# Minibinder substitutions against a DUF538 domain-containing protein

The target is a DUF538 domain-containing protein from Pentapetalae.

Target sequence: MSLVTAEIKSKADELYHGDEICQEKSQKLLTEITLPNGLLPLKDLEECGYVKETGFVWLKQKKSTTHKFEKIGKLVSYAPEVTAYVEKGKIKKLTGVKTKELLVWVSLSDIYVDDPPTGKITFKTPSGLFRTFPVSAFEKEEAANKDVKGKKEVKEEAKGAVEV

Starting binder sequence: MSEREREALEKLKNGKVSDLTDDDLLVAWKYIVRRYEGKDPEKFYKEFYDALERDREALFQELKDFLLAVEQ

Backbone model:
């Protein structure tokens, strides 16, 4: 059952169809709320929307996808429909996003950065488990920039905060 | 928590991979998945056995690291 109703769409301040515009707008929104722009790497987007009054956002892709964030070695899956409520530095009530932990896909419910910024981003599950990583692991790189900046790999600090 | 689960978890925390049988690893993994991740491990048996066959020591270490971290 979709969480994106006709009523919600009627209240949307932004509603776009097609991959190119949805990629552009979603990445711009992430940057505007001070989150890294590579956080939601969905593919072949069909629709996206934003209700500014409530902070409700959605992204629809044709089929579920899985992305590996190489810098932290984590797999994250994205359902055909991803929804959330956004505010500065924070994604709340996230749906349609799971990470693989101990061979099991677990849902993510919250993603946030600190205020003031610390360079860290935190992911939480509904059960209260959390993991913190460098923000840089989730930023998109321009393909042309790899040759200019490929000097050394940024090693994640060994602060493996496995929540309670 | 059953006595079997307690024994498997103790071996996981305090032992080496050679101290555990495959069944010990299964019991510990099932408990951890159910207790700390809130999921039904029976839906993921294929993934477990594939991982166990692929690199038993890596699976042991991942389980041990997770358990030690969540108990604080």
């Amino acid at each position: 059952m979709s969480l994106v109703t006709a009523e919600i769409k009627s209240k949307a301040d932004e509603l776009y169809h097609g991959d190119e515009i949805c990629q552009e707008k979603s990445q711009k929104l992430l940057t505007e709320i001070t989150l890294p722009n590579g956080l939601l790497p969905l593919k072949d987007l069909e629709e996206c929307g934003y209700v500014k009054e409530t902070g409700f956002v959605w992204l629809k892709q044709k089929k579920s996808t899985t992305h590996k964030f190489e810098k932290i070695g984590k797999l994250v899956s994205y359902a055909p429909e991803v929804t959330a409520y956004v505010e500065k530095g924070k994604i709340k009530k996230l749906t349609g996003v799971k990470t693989k932990e101990l061979l099991v896909w677990v849902s993510l419910s919250d993603i946030y950065v600190d205020d003031p910024p610390t360079g860290k981003i935190t992911f939480k599950t509904p059960s209260g488990l959390f993991r913190t990583f460098p923000v840089s692991a989730f930023e998109k790189e321009e393909a042309a920039n790899k040759d200019v900046k490929g000097k050394k790999e940024v090693k994640e600090e060994a602060k493996g905060a496995v929540e309670v | 928590m059953s006595e079997r689960e307690r024994e498997a978890l103790e071996k996981l925390k305090n032992g080496k991979v050679s101290d555990l049988t495959d069944d010990d690893l299964l019991v510990a993994w099932k408990y951890i998945v159910r207790r700390y991740e809130g999921k039904d491990p029976e839906k993921f048996y294929k993934e477990f056995y594939d991982a166990l066959e692929r690199d038993r020591e890596a699976l042991f270490q991942e389980l041990k690291d997770f358990l030690l971290a969540v108990e604080q």

All structures and effects on binding described here, however plausible, are computed predictions and have not been measured.

## F48Y

F48Y, in binder helix 3, is predicted to bind worse than the starting design, which serves as the parent. Tyrosine adds a polar hydroxyl to a hydrophobic ring, but neither design is placed reliably on the target, so no contact can explain the loss.

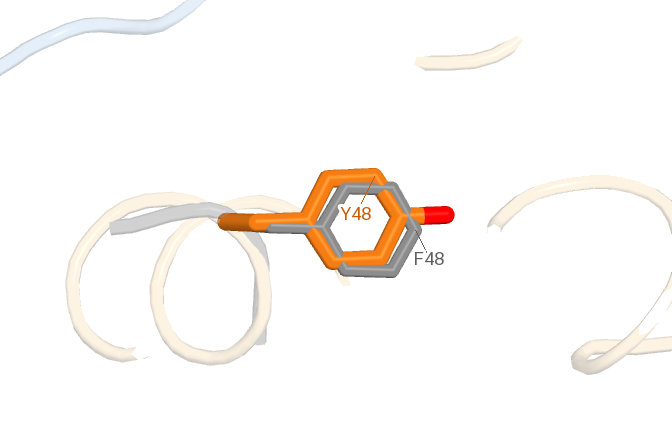
F48Y in an overlay, with the old side chain gray and the new one orange; target residues, blue in close-ups, are too distant to appear here. In every panel, a dashed line is a polar contact in that particular model; the text follows the consensus of the predictions, so the two can differ.

## F44A

Also in helix 3, F44A is expected to reduce affinity. Removing the aromatic ring may cost packing within the binder or against the target, though the binding geometry is uncertain before and after.

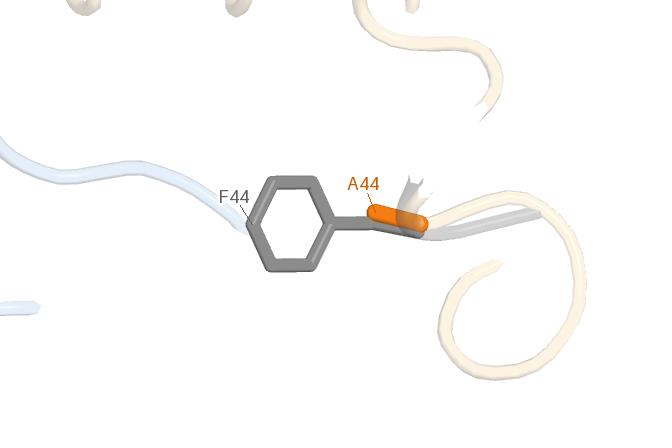
F44A in an overlay, with no target residue near enough to show.

## E47V

The helix 3 candidate E47V comes out behind in the prediction. Valine lacks glutamate's charge and suits a helix less well. Either change could matter, and there is no dependable model of the complex to decide between them.

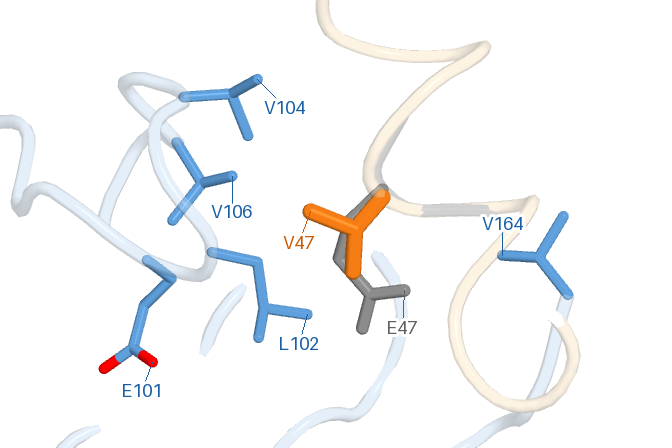
E47V in an overlay with target Glu101, Leu102, Val104, Val106 and Val164.

## F48S and L63M

Together, F48S in helix 3 and L63M in helix 4 are predicted to diminish binding. One trades a ring for a small polar group, and the other makes a hydrophobic side chain more flexible. Their effects cannot be separated, and the binder's placement stays unresolved.

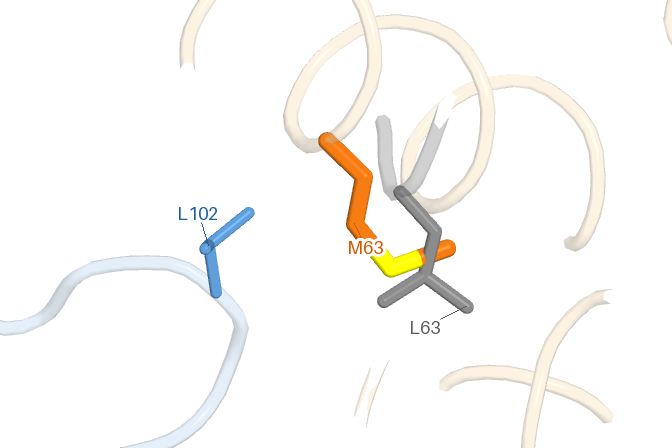
L63M beside target Leu102.

## V70N

V70N, near the end of helix 4, leaves predicted binding about the same, and the parent stays. This position seems to accept a polar amide in place of valine, at least in a binder with no settled position on the target.

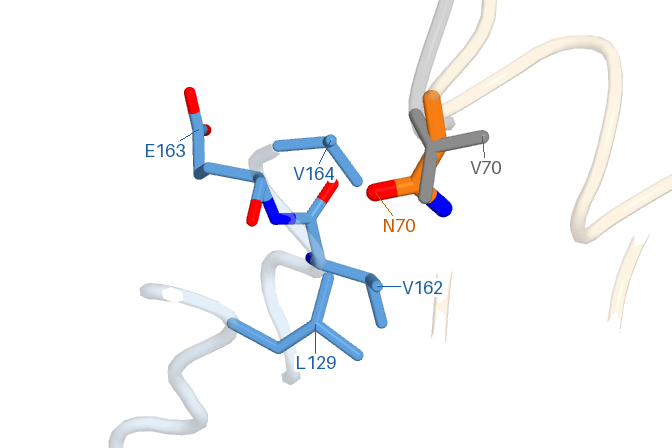
V70N with target Leu129, Val162, Glu163 and Val164.

## Y36Q

With Y36Q in helix 2, the candidate comes out roughly level in the prediction and is not kept. The aromatic ring offers no evident advantage over glutamine in this background, although neither model gives trustworthy contacts.

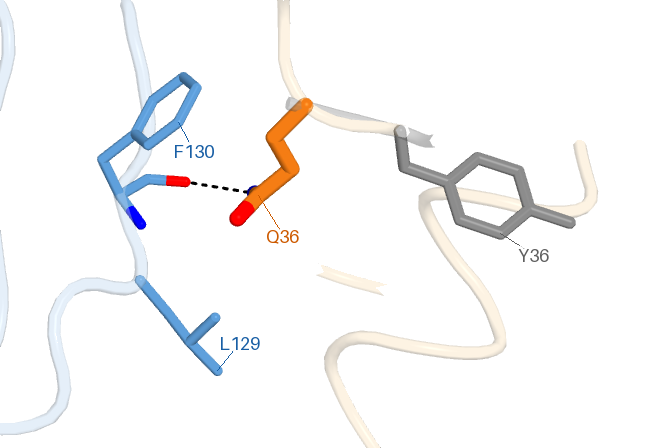
Y36Q in an overlay with target Leu129 and Phe130.

## E47F

E47F is predicted to bind worse than the parent, which is still the starting design. The interface remains undefined. Since both valine and phenylalanine fall behind at this helix 3 position, the loss of polarity or charge may matter more than size.

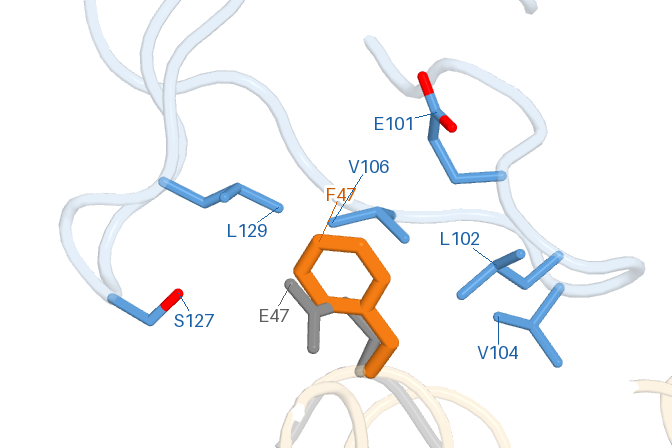
E47F in an overlay with target Glu101, Leu102, Val104, Val106, Ser127 and Leu129.

## I32M

I32M, in helix 2, is predicted to boost binding greatly, and this candidate becomes the parent. The binder now takes a well-defined position, with its Met32 against Leu102 in a target loop. Methionine is longer and more flexible than the β-branched isoleucine, and probably fits around that leucine more easily while keeping the contact hydrophobic.

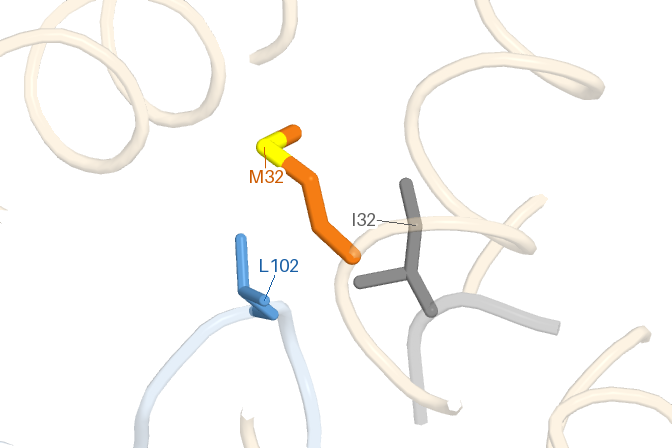
I32M beside target Leu102.

## V33M and F66Y

Combining V33M in helix 2 with F66Y in helix 4 is expected to reduce affinity sharply. In the parent, binder Val33 rests on target Leu102, and binder Phe66 lies against target Glu101, Leu102 and Leu129. The candidate loses its defined placement. A longer chain at 33 or a buried hydroxyl at 66 could disturb this cluster, but neither is tested alone.

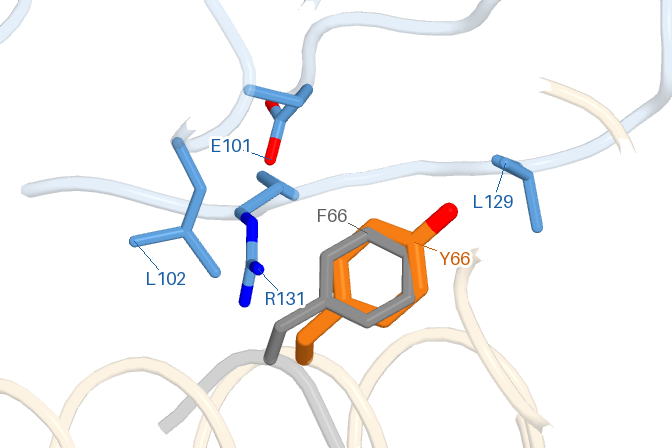
F66Y with target Glu101, Leu102, Leu129 and Arg131.

## E47L

E47L comes out far behind in the prediction. Binder Glu47 only grazes target Leu103, yet with leucine the complex can no longer be modelled reliably. So slight a contact does not explain the loss. Leucine suits helices well, which suggests that the hydrophobic replacements share a different problem, perhaps the removal of a charge from the edge of the interface.

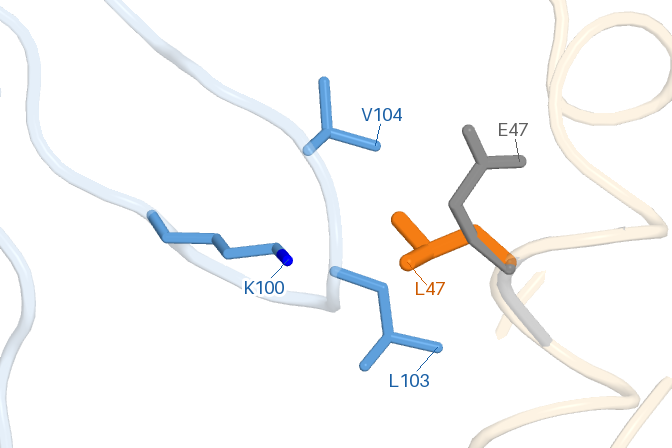
E47L superposed on the parent's pose, with target Lys100, Leu103 and Val104.

## W29E and E37N

A candidate carrying W29E and E37N, both in helix 2, is predicted to bind far worse. The parent's Trp29 hydrogen-bonds to the backbone of target Leu102 and lies against both Leu102 and Leu103. Its Glu37 contacts target Glu101, Leu102 and Val106.

No clear binding mode survives the pair. Glutamate supplies neither tryptophan's broad hydrophobic face nor its side-chain hydrogen-bond donor, which is a plausible cause, but the shorter asparagine at 37 may also contribute.

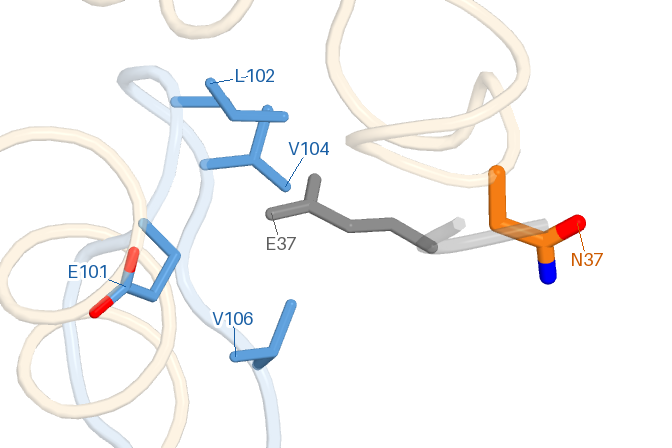
E37N superposed on the parent's pose, with target Glu101, Leu102, Val104 and Val106.

## V33L

V33L makes little difference to predicted affinity, so the parent keeps valine. Binder Leu33 retains the contact with target Leu102 and also reaches Val104. Meanwhile, binder Glu37 loses its packing against target Glu101 and Leu102, and binder Phe66 loses touch with Glu101. The extra reach appears to be offset by these losses nearby.

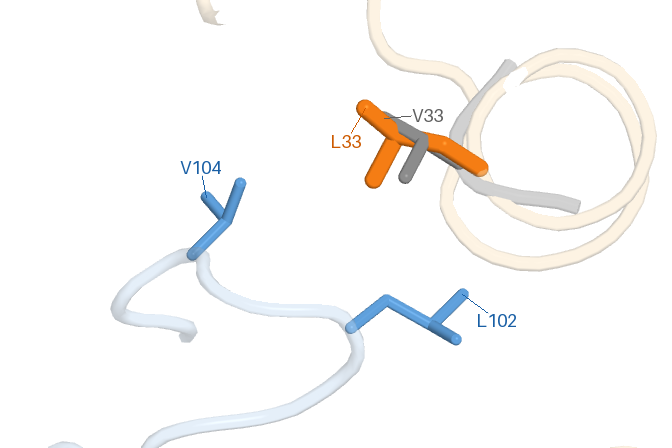
V33L with target Leu102 and Val104.

## V33F

At the same helix 2 position, V33F is predicted to diminish binding severely. Where valine sits against target Leu102, phenylalanine leaves the whole binder without a reliable placement. The site seems to have room for leucine but not for a rigid aromatic ring.

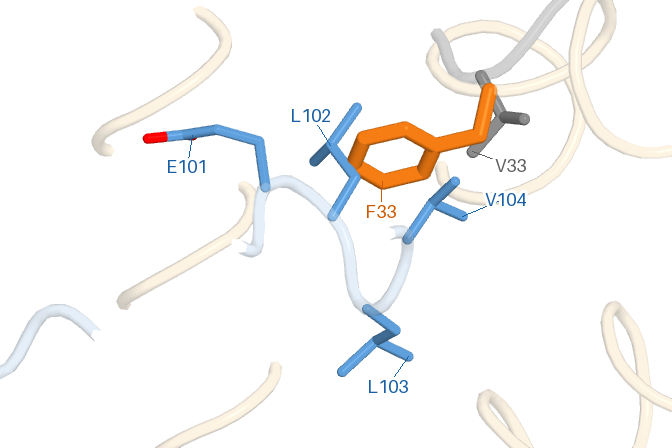
V33F superposed on the parent's pose, with target Glu101, Leu102, Leu103 and Val104.

## F66W

F66W, in helix 4, puts the candidate far behind in the prediction. Binder Phe66 fits against target Glu101, Leu102 and Leu129, whereas the tryptophan variant has no dependable fit. Both side chains are aromatic, so the indole's greater bulk or its polar NH is the likely difficulty.

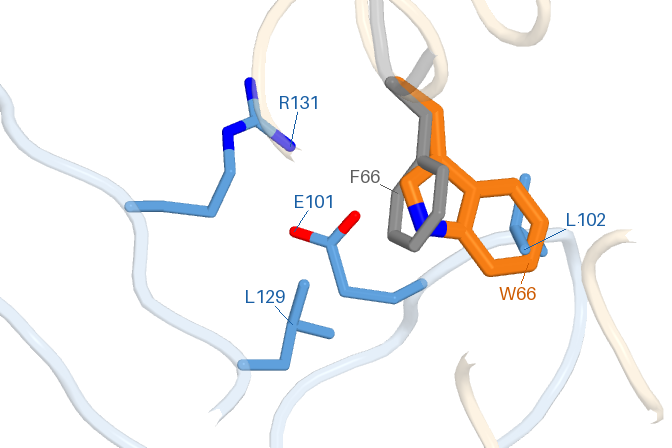
F66W superposed on the parent's pose, with target Glu101, Leu102, Leu129 and Arg131.

## F44H

F44H, in helix 3, is expected to enhance affinity and joins I32M in the parent. Like phenylalanine, histidine lies against Val104 on a target strand. Elsewhere, binder Val33 gains contact with that valine, binder Leu59 leaves target Leu103, and binder Glu37 now sits close to the similarly charged target Glu101.

The smaller, more polar ring may let the helices settle more favorably around target Val104, although this mix of gains and losses gives no single explanation.

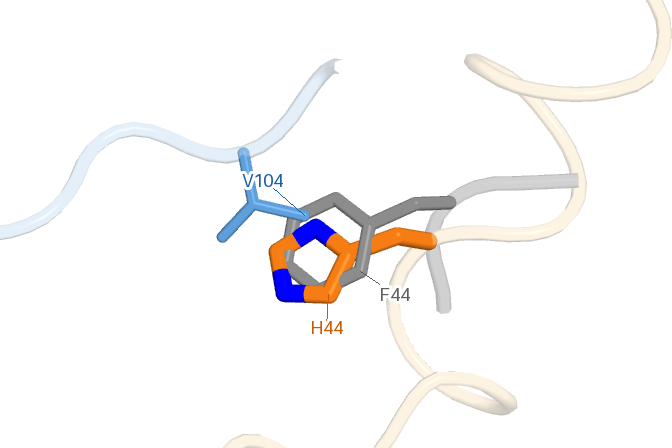
F44H beside target Val104.

## H44W

The H44W candidate is predicted to bind far worse than the new parent. Tryptophan still touches target Val104, but a backbone hydrogen bond between binder Tyr36 and target Ser127 disappears, suggesting that the larger ring shifts the binder. Given that alanine also falls behind in the starting background, position 44 appears to prefer a modest ring.

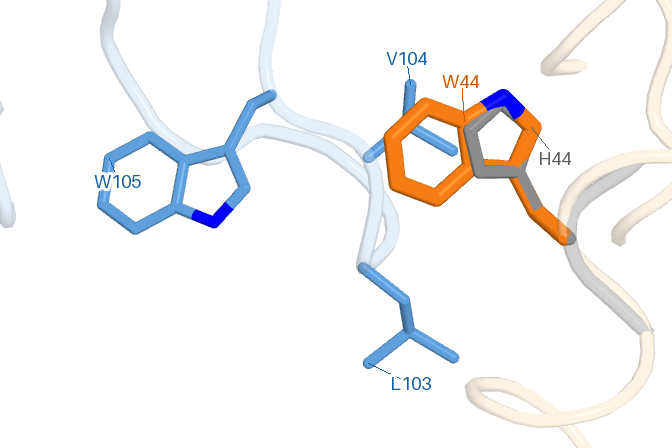
H44W in an overlay with target Leu103, Val104 and Trp105.

## E47V and F66A

Pairing E47V with F66A is expected to reduce affinity greatly, and the binder's placement becomes uncertain. Alanine removes the ring that meets target Glu101, Leu102 and Leu129, while valine replaces a glutamate that only brushes target Leu103. The lost packing probably matters, but E47V alone is unfavorable in the starting design, so F66A cannot take all the blame.

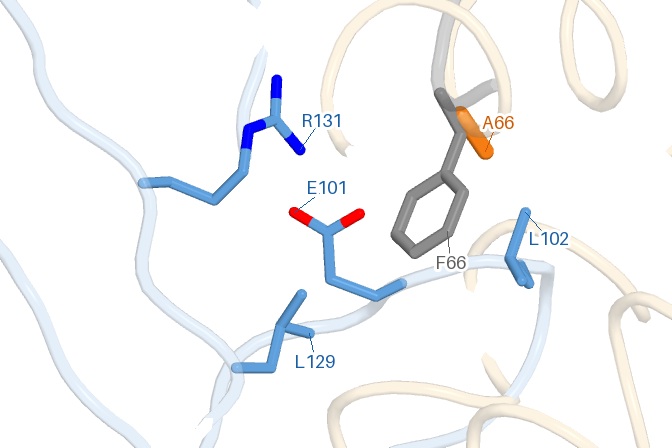
F66A superposed on the parent's pose, with target Glu101, Leu102, Leu129 and Arg131.

## E37K and E62R

Two charge reversals, E37K in helix 2 and E62R in helix 4, come out far behind in the prediction. The parent's Glu37 lies against target Glu101, Leu102 and Val106, and its Glu62 lightly touches target Leu102 and Leu103.

Lysine could in principle pair with target Glu101. Instead, the binder sits differently and neither new side chain keeps a consistent contact with the target. The large shift in charge may be responsible, but the share of each substitution is unknown.

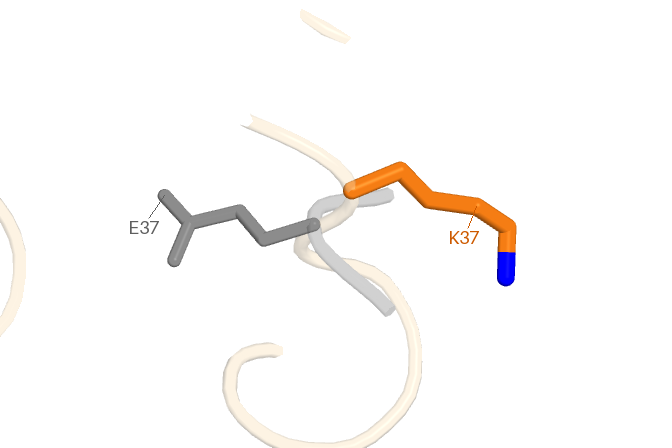
E37K in an overlay, with no target residue close enough to appear.

## E37L and V70I

E37L in helix 2 and V70I in helix 4 are together predicted to boost binding, and both are kept. Binder Leu37 preserves the contacts with target Glu101, Leu102 and Val106, adds Val104, and removes the negative charge next to Glu101. Binder Ile70, like valine before it, only skims target Leu129.

The contacts point to better hydrophobic packing and relieved repulsion at position 37, although no candidate isolates either substitution.

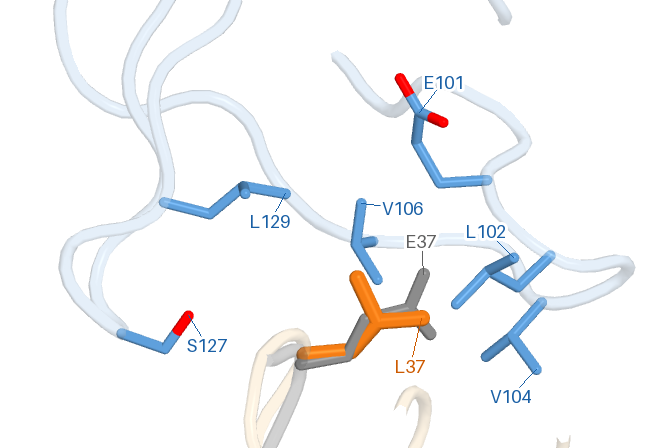
E37L with target Glu101, Leu102, Val104, Val106, Ser127 and Leu129.

## I32M, E37L, F44H and V70I combined

The best design of the series carries these four substitutions and is predicted to bind far better than the start, with a confidently modelled interface.

Final binder sequence: MSEREREALEKLKNGKVSDLTDDDLLVAWKYMVRRYLGKDPEKHYKEFYDALERDREALFQELKDFLLAIEQ

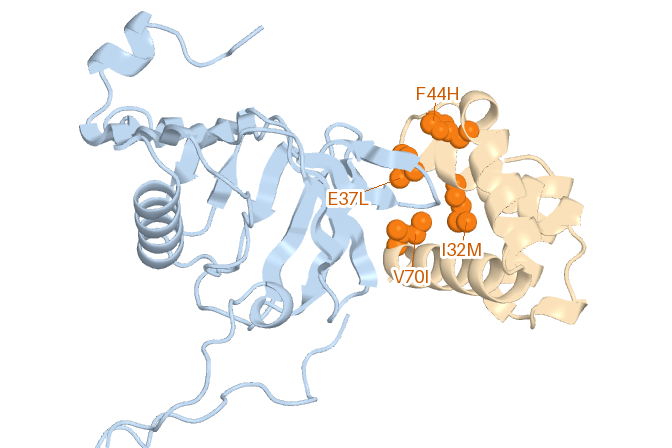
The final complex, with the target pale blue, the binder pale orange and the side chains that differ from the start shown as orange spheres.

## What the predictions favor

The predictions favor close hydrophobic packing around the target's loop residues Leu102 and Leu103 and its strand residues Val104 and Val106. Target Leu102 is the center, surrounded by binder Trp29, Met32, Val33, Leu37 and Phe66. Binder Phe48 and Ala51 cover target Leu103, while binder Val33, Leu37, Lys39 and His44 meet target Val104. Binder Trp29 and Tyr36 add hydrogen bonds to target Leu102 and Ser127, respectively.

On the binder, the clearest preference is for flexible methionine over isoleucine at 32. Position 33 suits valine or leucine, 44 a compact ring such as histidine, and 66 phenylalanine. Tryptophan at 29 and an uncharged, aliphatic side chain at 37 also look favorable, though that evidence comes from paired substitutions.

The changes to avoid are added aromatic bulk at 33, 44 or 66, polar replacements for Phe48, and the joint charge reversal at 37 and 62. Hydrophobicity is not favored everywhere: binder Glu47 hardly contacts the target, yet every hydrophobic replacement tried there is predicted to bind worse.